The target is a DUF1659 domain-containing protein from Bacillus.

Target sequence (residues cited without a prefix): MATAIMSSSRLMINYEIGMDGEGNPLYKLKSYPNVKEAATADQLYQVAQALASLTNYSLSSVKRNDVSDLI

Starting antibody Fv (heavy chain H:, light chain L:, each numbered sequentially): VH: DVQLVESGGGLVQPGGSRKLSCAASGFTFNVYKMHWVRQAPEMGLEWVAYILGGGDNKYYGDTVKGRFTISRDNPKNTLFLQMTSLRSEDTAMYYCARTPITFEGPAGGMDYWGQGTSVTVSS VL: NIMLTQSPSSLAVSAGERVTMSCKSTQSLFRKSNGKNQLAWYQQKPGQSPKLLIYWASTRDSGVPDRFTGSGSGTDFTLTINSVQPEDLAVYYCHQHKKLHTFGGGTKLEIK

The predicted pose of the binder on its target:
């Protein structure tokens, strides 16, 4: 019987940062490793908003990316 | 609850100036992209401008470029549209609107709109 | 600049009928980076502000009834109302956000 053990968890924040010369929006993805398994969506969303508030960008999306080992 | 409330409309002479305000509440205003959209009487919608969360990145529709300035006061949760060199074709209901934050990147749609403030440019 | 053409400009139907309206773009609205068409649909009832119905061409916004269906891709998009209700009397706008923002001219729906 295989067991899943979380091996990594990352907070992924996508910002809208501007526009290119052709009118297409530009984005920047920031990734923050070592997210605790117990961290909640509300906690991560509050962190993302706080980080975005320190920038000139707009917050575009917030994701949590989890990877598990099967053993 | 999310609310957007526009104000500052009214009657203005051609060539005149007017500054519209949009008071925002119920969300973390300074991380959202915000828009102005207008609608002339009995006409369709026309996008006017948007501004990114920090206030330094601003973009305009061709019909208002050079005459209108979008801005925001993030501590006061307020969006602005400074209009100058007004023309009769600027007569419209002016809405502020918000672009939502989504899990798959920007939806680009406008999920909340205010009720609008009317600007009439007439001699 | 990307232009949107909506058709028909108006139509009148009886309650319960199926309605289809078109939005055509001068350029593809597909964005490779997210795999989505950058098109939204709005409903504007008389005397009201626009209300978001559909985003990414086919995804209903929260609380929008199942009778509203968005479809299409690239340059050709369709909004379908499968069984029109009296409260659906409105003007419907499409909106592109691939390069800046453009609205279509609208389709006025009347219920007879």
């Amino acid at each position: 019987m295989a067991t899943a053990i979380m091996s990594s968890s990352r907070l992924m924040i996508n910002y809208e940062i501007g526009m290119d010369g052709e009118g297409n929006p530009l984005y920047k993805l920031k990734s923050y490793p070592n997210v605790k398994e117990a961290a909640t969506a509300d906690q991560l969303y509050q962190v993302a908003q706080a980080l975005a508030s320190l920038t000139n960008y707009s917050l575009s999306s917030v994701k949590r990316n989890d990877v598990s080992d099967l053993i | 609850d999310v609310q957007l409330v526009e104000s500052g409309g009214g009657l203005v002479q051609p060539g005149g100036s007017r500054k519209l305000s949009c008071a925002a509440s119920g969300f973390t205003f300074n991380v959202y992209k915000m828009h102005w959209v207008r609608q002339a009487p009995e006409m369709g919608l026309e996008w006017v401008a948007y501004i990114l969360g920090g206030g330094d990145n601003k973009y305009y529709g061709d019909t208002v470029k050079g005459r209108f300035t979008i801005s925001r006061d993030n501590p006061k949760n307020t969006l602005f549209l400074q209009m100058t060199s007004l023309r009769s074709e600027d007569t419209a209901m002016y809405y502020c609107a918000r672009t939502p934050i989504t899990f798959e990147g920007p939806a680009g749609g406008m999920d909340y709109w205010g009720q609008g403030t009317s600007v009439t440019v007439s001699s | 600049n990307i232009m949107l053409t909506q058709s028909p400009s108006s139509l009148a139907v009886s309650a319960g009928e199926r309605v289809t309206m078109s939005c055509k773009s001068t350029q593809s609205l597909f964005r490779k980076s997210n795999g989505k068409n950058q098109l939204a649909w709005y409903q504007q009832k008389p005397g009201q502000s626009p209300k978001l119905l559909i985003y990414w061409a086919s995804t209903r916004d929260s609380g929008v009834p199942d009778r509203f269906t968005g479809s299409g891709s690239g340059t050709d998009f369709t909004l379908t109302i499968n069984s029109v209700q009296p409260e659906d009397l409105a003007v419907y706008y499409c909106h592109q956000h691939k390069k800046l923002h453009t609205f279509g001219g609208g389709t006025k729906l009347e219920i007879k």

All structures and binding effects described here are computed predictions, and none has been measured.

Problem: In the starting design, our first parent, H:Tyr32 grazes Tyr45 and Ser58, while H:Thr102 forms a backbone hydrogen bond with Ser60. What does H:Tyr32→His + H:Thr102→Ser do?

Solution: Predicted affinity rises, and this variant becomes the parent. Serine keeps the backbone bond, histidine grazes Ser58, and H:Ile101 gains Tyr45, though H:Tyr59 loses Gly18. Smaller side chains may let the loops settle closer.

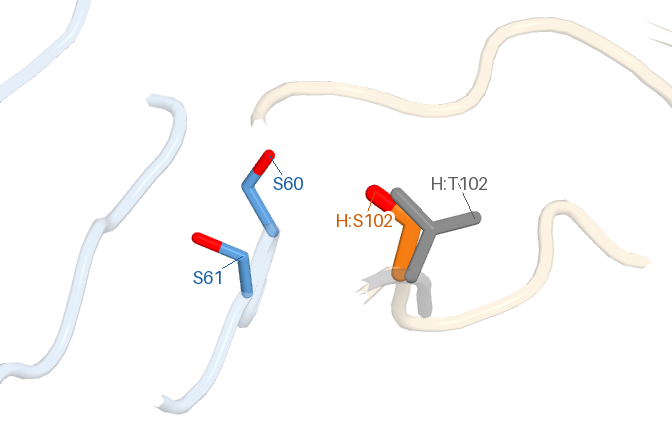
H:Thr102→Ser beside Ser60 and Ser61, with the old side chain gray, the new one orange and target residues blue. Throughout, dashed lines are the polar contacts of just the one model drawn; only those that persist from model to model count as bonds in the text.

Problem: H:Asn30 hydrogen-bonds to helical Ser53, H:Tyr50 packs against Met19, and H:Leu52 rests on strand residues Glu16 and Ile17. How does H:Asn30→Ser + H:Tyr50→Ala + H:Leu52→Phe fare?

Solution: It ranks worse. Phenylalanine reaches further, to Gly18 and Met19, but serine only brushes Ser53, alanine has no steady contact, and H:Ile101 loses Tyr45. The combined losses perhaps outweigh the gains.

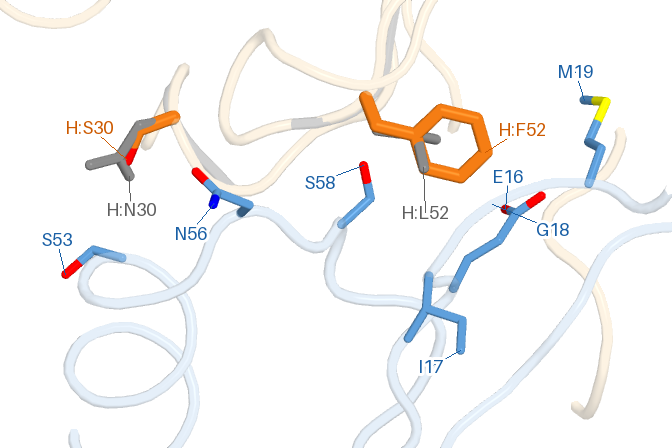
H:Leu52→Phe and H:Asn30→Ser, with Glu16, Ile17, Met19 and Ser53.

Problem: H:Leu52 lies against Glu16 and Ile17, H:Ile101 against Tyr45, Leu59 and Ser61, and L:Lys99 against Gly23. What follows from H:Leu52→Glu + H:Ile101→Val + L:Lys99→Gln?

Solution: The variant ranks far worse and cannot be placed reliably on the target. Repulsion between the new glutamate and Glu16 is plausible, as is poorer packing by the shorter valine.

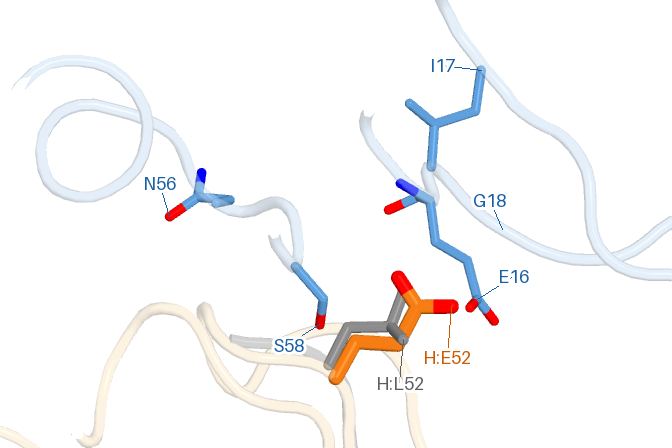
H:Leu52→Glu near Glu16 and Ile17.

Problem: Neither H:Ala107 nor L:His97 touches the target steadily. Does H:Ala107→Ser + L:His97→Asp matter?

Solution: The pair is predicted to be tolerated, without gain, so the parent stays. Serine just reaches Ser60 and aspartate makes no lasting contact, suggesting that both are peripheral.

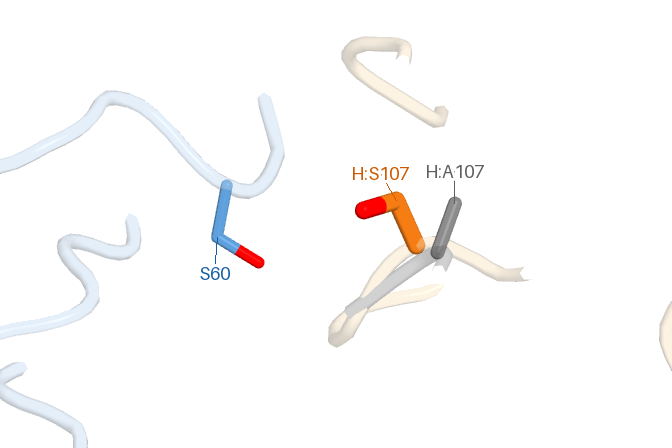
H:Ala107→Ser beside Ser60.

Problem: H:Val31 packs against Ala52, Ser53 and Leu59 and pairs backbones with Leu59. H:Tyr50 covers Met19, and H:Gly53's backbone bonds to Ser58. What about H:Val31→Ile + H:Tyr50→His + H:Gly53→Gln?

Solution: Predicted affinity falls sharply, and no dependable binding arrangement emerges. Added bulk at H:31 or H:53 could obstruct the close approach that backbone bonds need.

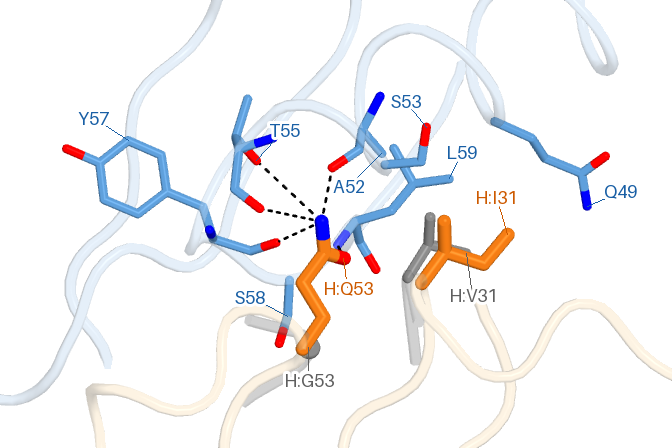
H:Gly53→Gln and H:Val31→Ile, with Ala52, Ser53, Ser58 and Leu59.

Problem: H:Leu52 contacts Glu16 and Ile17, while H:Tyr59 packs against Met19 and hydrogen-bonds to its backbone. How does H:Leu52→Ser + H:Tyr59→Phe compare?

Solution: It is predicted to bind much more weakly. Serine gives up leucine's packing and merely skims Asn56 and Ser58. Phenylalanine still touches Met19 but has no hydroxyl for the bond. Either loss could be responsible.

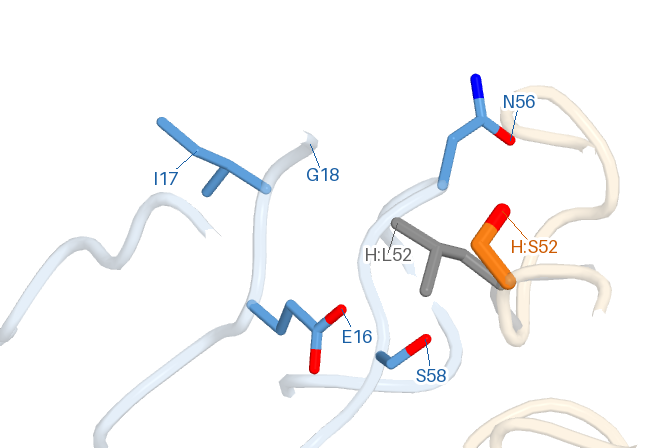
H:Leu52→Ser, with Glu16, Ile17, Asn56 and Ser58.

Problem: H:Phe103 brushes Val62 and Lys63, whereas L:Asn34 and L:His97 lack steady contacts. What comes of H:Phe103→Met + L:Asn34→Val + L:His97→Asp?

Solution: The variant ranks better and is the new parent. Methionine packs against Val62, perhaps because a flexible hydrophobic chain fits where a rigid ring does not. Neither light-chain residue engages the target, though indirect effects remain possible.

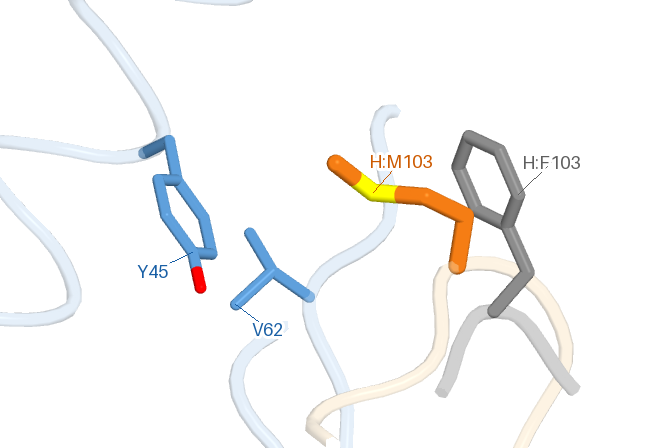
H:Phe103→Met, with Tyr45 and Val62.

Problem: The backbone of H:Gly53 bonds to Ser58, and that of H:Ser102 now pairs with both Ser60 and Val62. What is the effect of H:Gly53→Thr + H:Ser102→Lys?

Solution: It is predicted to be very damaging. Threonine adds bonds to the backbones of Asn56 and Tyr57, but lysine loses the Val62 bond, and contacts with helical Tyr45, Gln49 and Ser53 are lost. A local gain seems to come with a poorer overall fit.

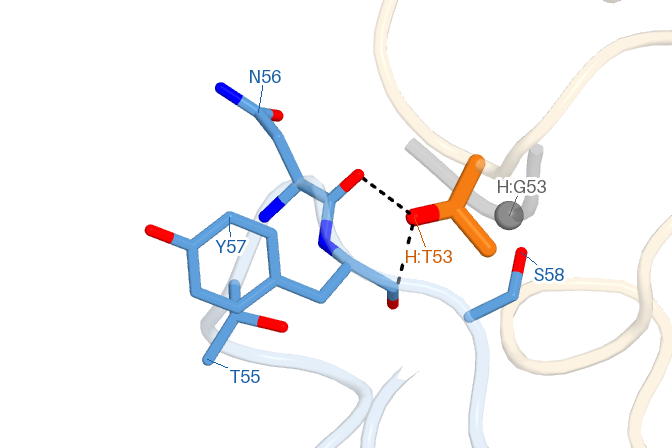
H:Gly53→Thr, with Asn56, Tyr57 and Ser58.

Problem: H:Asn30 bonds to Ser53, H:Gly54 pairs backbones with loop residue Asn56, and L:Arg31 rests on Pro25. Where does H:Asn30→His + H:Gly54→Lys + L:Arg31→Phe rank?

Solution: It ranks far below the parent. All three still pack against the target, phenylalanine adding Tyr27, but both hydrogen bonds vanish. Glycine may allow a backbone shape that lysine disfavors.

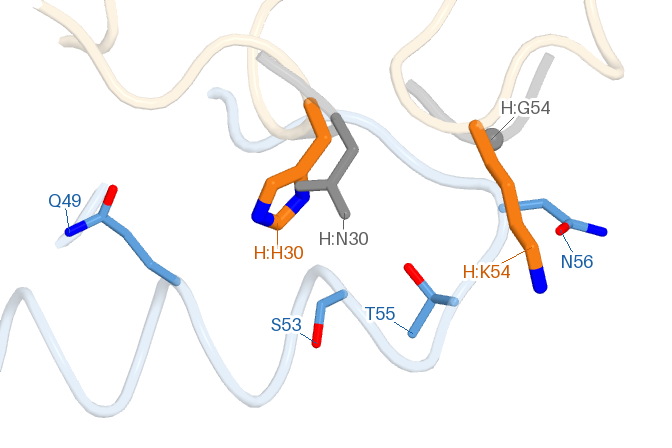
H:Gly54→Lys and H:Asn30→His, with Ser53, Thr55 and Asn56.

Problem: In the third heavy-chain loop, H:Pro100 grazes Ser60, H:Gly105 grazes Ser60, Ser61 and Lys63, and H:Gly109 has no steady contact. What does H:Pro100→Phe + H:Gly105→Ser + H:Gly109→Glu do?

Solution: This variant is predicted to bind more tightly and takes over as parent. The new residues hardly touch the target, although H:Pro106 gains Asn14. Direct contacts explain little here; replacing two glycines may steady the loop.

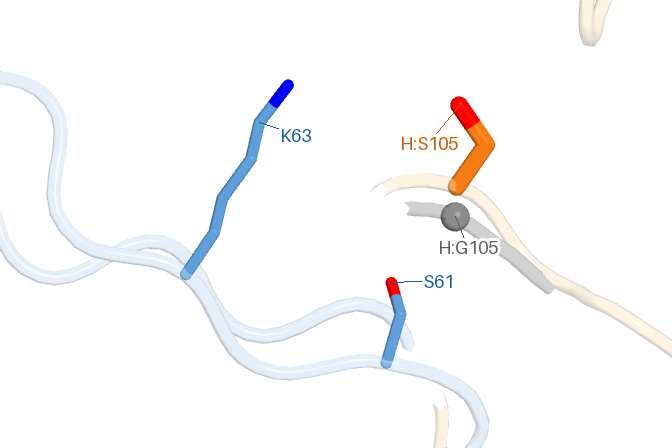
H:Gly105→Ser, with Ser61 and Lys63.

Problem: H:Val31 sits among Gln49, Ala52, Ser53 and Leu59, and H:Pro106 packs against Asn14 and Tyr27. How does H:Val31→Ile + H:Pro106→Gly fare?

Solution: Predicted affinity falls steeply. Isoleucine keeps valine's contacts, while glycine only skims Tyr27 and Ser60, and H:Ser105 takes up Asn14. Losing proline's packing and rigidity may contribute, as may crowding by isoleucine.

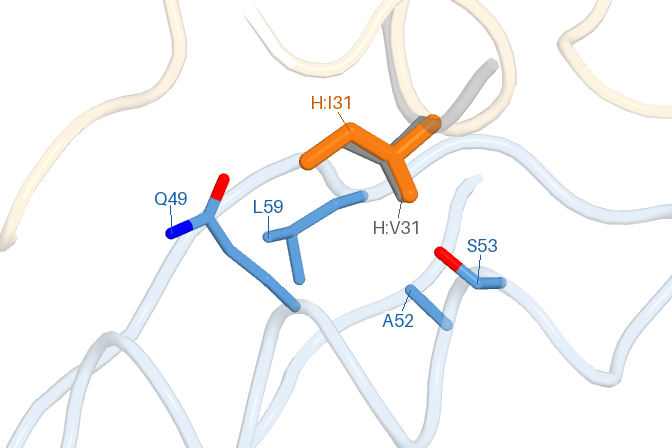
H:Val31→Ile among Gln49, Ala52, Ser53 and Leu59.

Problem: H:Asn30 bonds to Ser53, and H:Tyr50 lies against Met19. What happens with H:Asn30→Thr + H:Tyr50→Gln?

Solution: The ranking is essentially unchanged, and the parent stays. Threonine lightly touches Ser53 and Tyr57, and glutamine Glu16 and Met19. Apparently neither original contact is indispensable, so their loss alone is unlikely to explain the earlier setbacks.

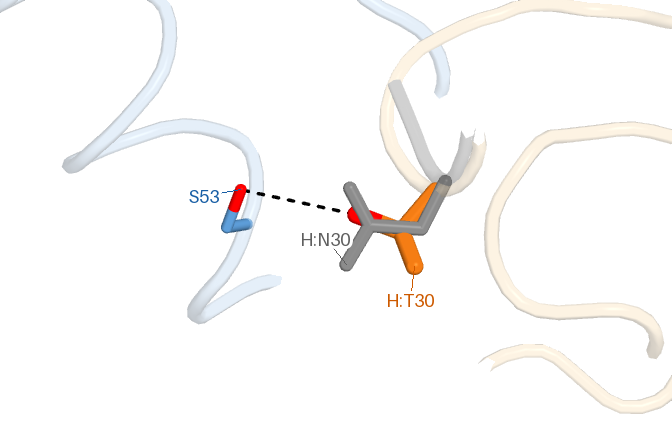
H:Asn30→Thr beside Ser53.

Problem: H:Asn30 and H:Val31 meet the helix around Ser53, while H:Ser102 bonds to Ser60 and Val62 and packs against Ser61. What about H:Asn30→Gln + H:Val31→Ile + H:Ser102→Leu?

Solution: The combination is predicted to be severely damaging. The hydrogen bonds survive, but packing on Ser61 goes, and H:Pro106 loses Asn14. These modest differences hardly explain the drop, though three larger side chains could strain the fit.

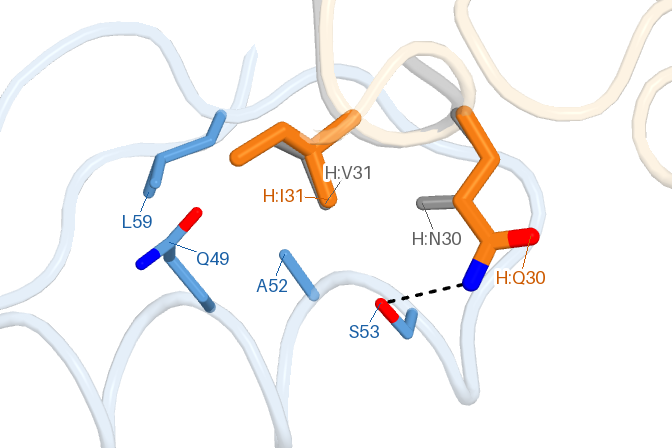
H:Val31→Ile and H:Asn30→Gln, with Gln49, Ala52, Ser53 and Leu59.

Problem: H:Lys33 forms a salt bridge with Glu16, and H:Gly54 a backbone bond with Asn56. How does H:Lys33→Arg + H:Gly54→Leu compare?

Solution: It ranks much worse. Arginine preserves the bridge, but leucine packs against Asn56 without the backbone bond. That echoes lysine at H:54 and suggests glycine matters, although arginine's bulk may also cost something.

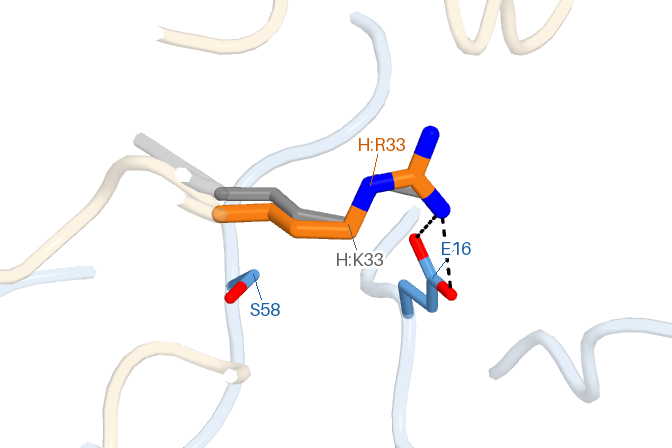
H:Lys33→Arg, with Glu16 and Ser58.

Problem: H:Val31 nestles between the helix and Leu59, H:Phe100 brushes Ser60, and H:Pro106 contacts Asn14 and Tyr27. What follows from H:Val31→Ile + H:Phe100→Leu + H:Pro106→Tyr?

Solution: The variant is predicted to bind far more weakly. Isoleucine and leucine retain the old contacts, while tyrosine keeps Tyr27 but loses Asn14. Every variant carrying H:Ile31 ranks far worse, hinting at a tight space, but that change never appears alone.

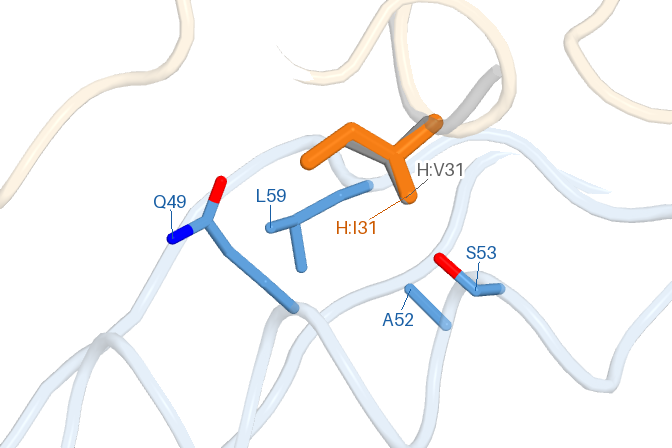
H:Val31→Ile, with Gln49, Ala52, Ser53 and Leu59.

Problem: H:Lys33 pairs with Glu16, H:Tyr50 touches Met19, and L:Arg31 touches Pro25. What is the effect of H:Lys33→Tyr + H:Tyr50→Glu + L:Arg31→Tyr?

Solution: Predicted affinity falls heavily, with no credible placement on the target. Removing Glu16's positive partner while adding a negative charge nearby is a likely cause.

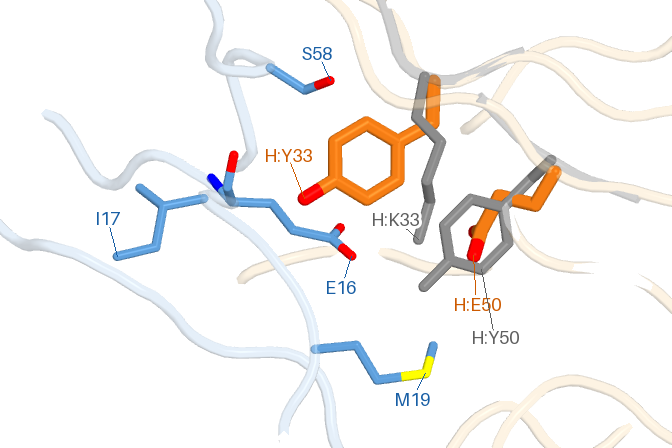
H:Lys33→Tyr and H:Tyr50→Glu laid onto the parent's pose, with Glu16 and Met19.

Problem: H:Ile101 packs against Tyr45, Leu59 and Ser61, and H:Pro106 against Asn14 and Tyr27. Where does H:Ile101→Trp + H:Pro106→Tyr rank?

Solution: It ranks far worse. Tryptophan spreads over Tyr45, Gln49, Leu59, Ser60 and Val62, but tyrosine loses proline's packing, and H:Ser102 loses its backbone bond to Ser60. The large rings may push the loop off the strand.

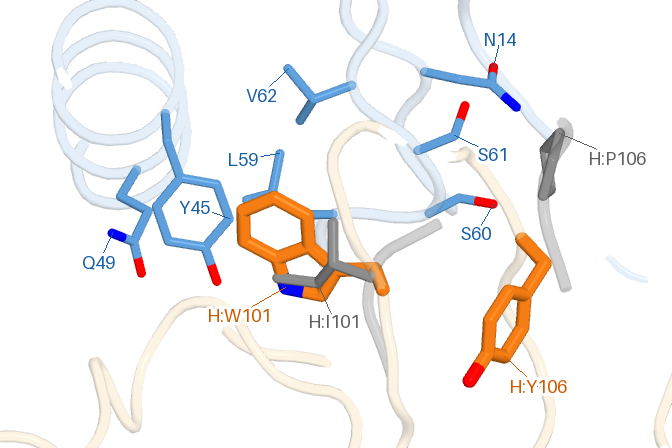
H:Ile101→Trp and H:Pro106→Tyr, with Asn14, Tyr45, Leu59, Ser60 and Val62.

The best design is the current parent, carrying H:Tyr32→His + H:Pro100→Phe + H:Thr102→Ser + H:Phe103→Met + H:Gly105→Ser + H:Gly109→Glu + L:Asn34→Val + L:His97→Asp. It ranks far above the start, and its interface, where H:Met103 now lies against Tyr45, is predicted with moderate confidence.

Final sequence: VH: DVQLVESGGGLVQPGGSRKLSCAASGFTFNVHKMHWVRQAPEMGLEWVAYILGGGDNKYYGDTVKGRFTISRDNPKNTLFLQMTSLRSEDTAMYYCARTFISMESPAGEMDYWGQGTSVTVSS VL: NIMLTQSPSSLAVSAGERVTMSCKSTQSLFRKSVGKNQLAWYQQKPGQSPKLLIYWASTRDSGVPDRFTGSGSGTDFTLTINSVQPEDLAVYYCHQDKKLHTFGGGTKLEIK

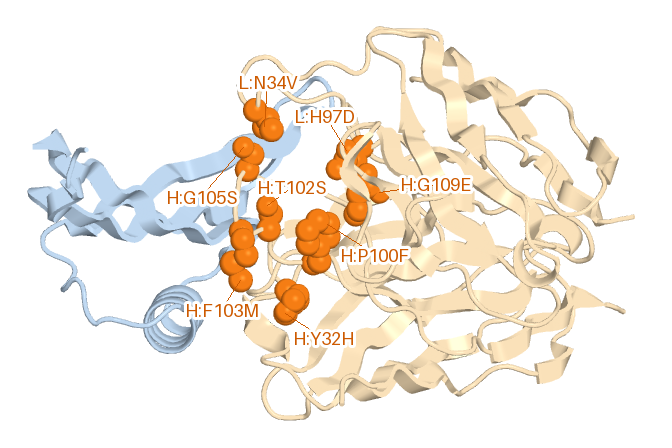
The final complex, with the target pale blue, the binder pale orange and side chains that differ from the start as orange spheres.

What does this target want? Because changes come in groups, each preference is an inference. The predictions favor close hydrogen bonding from the binder's backbone along Asn56 to Val62, with glycines at H:53 and H:54, valine at H:31 and a small serine at H:102. They favor moderately sized hydrophobic side chains: leucine at H:52 against Glu16 and Ile17, and isoleucine at H:101 and methionine at H:103 around Tyr45. The best design also keeps positive H:Lys33 opposite Glu16, rigid H:Pro106 against Asn14 and Tyr27, and H:Tyr59's hydroxyl on the Met19 backbone, while H:30 and H:50 allow some latitude. The predictions disfavor acidic residues near Glu16 and added bulk where the backbones meet, even when that bulk brings new contacts.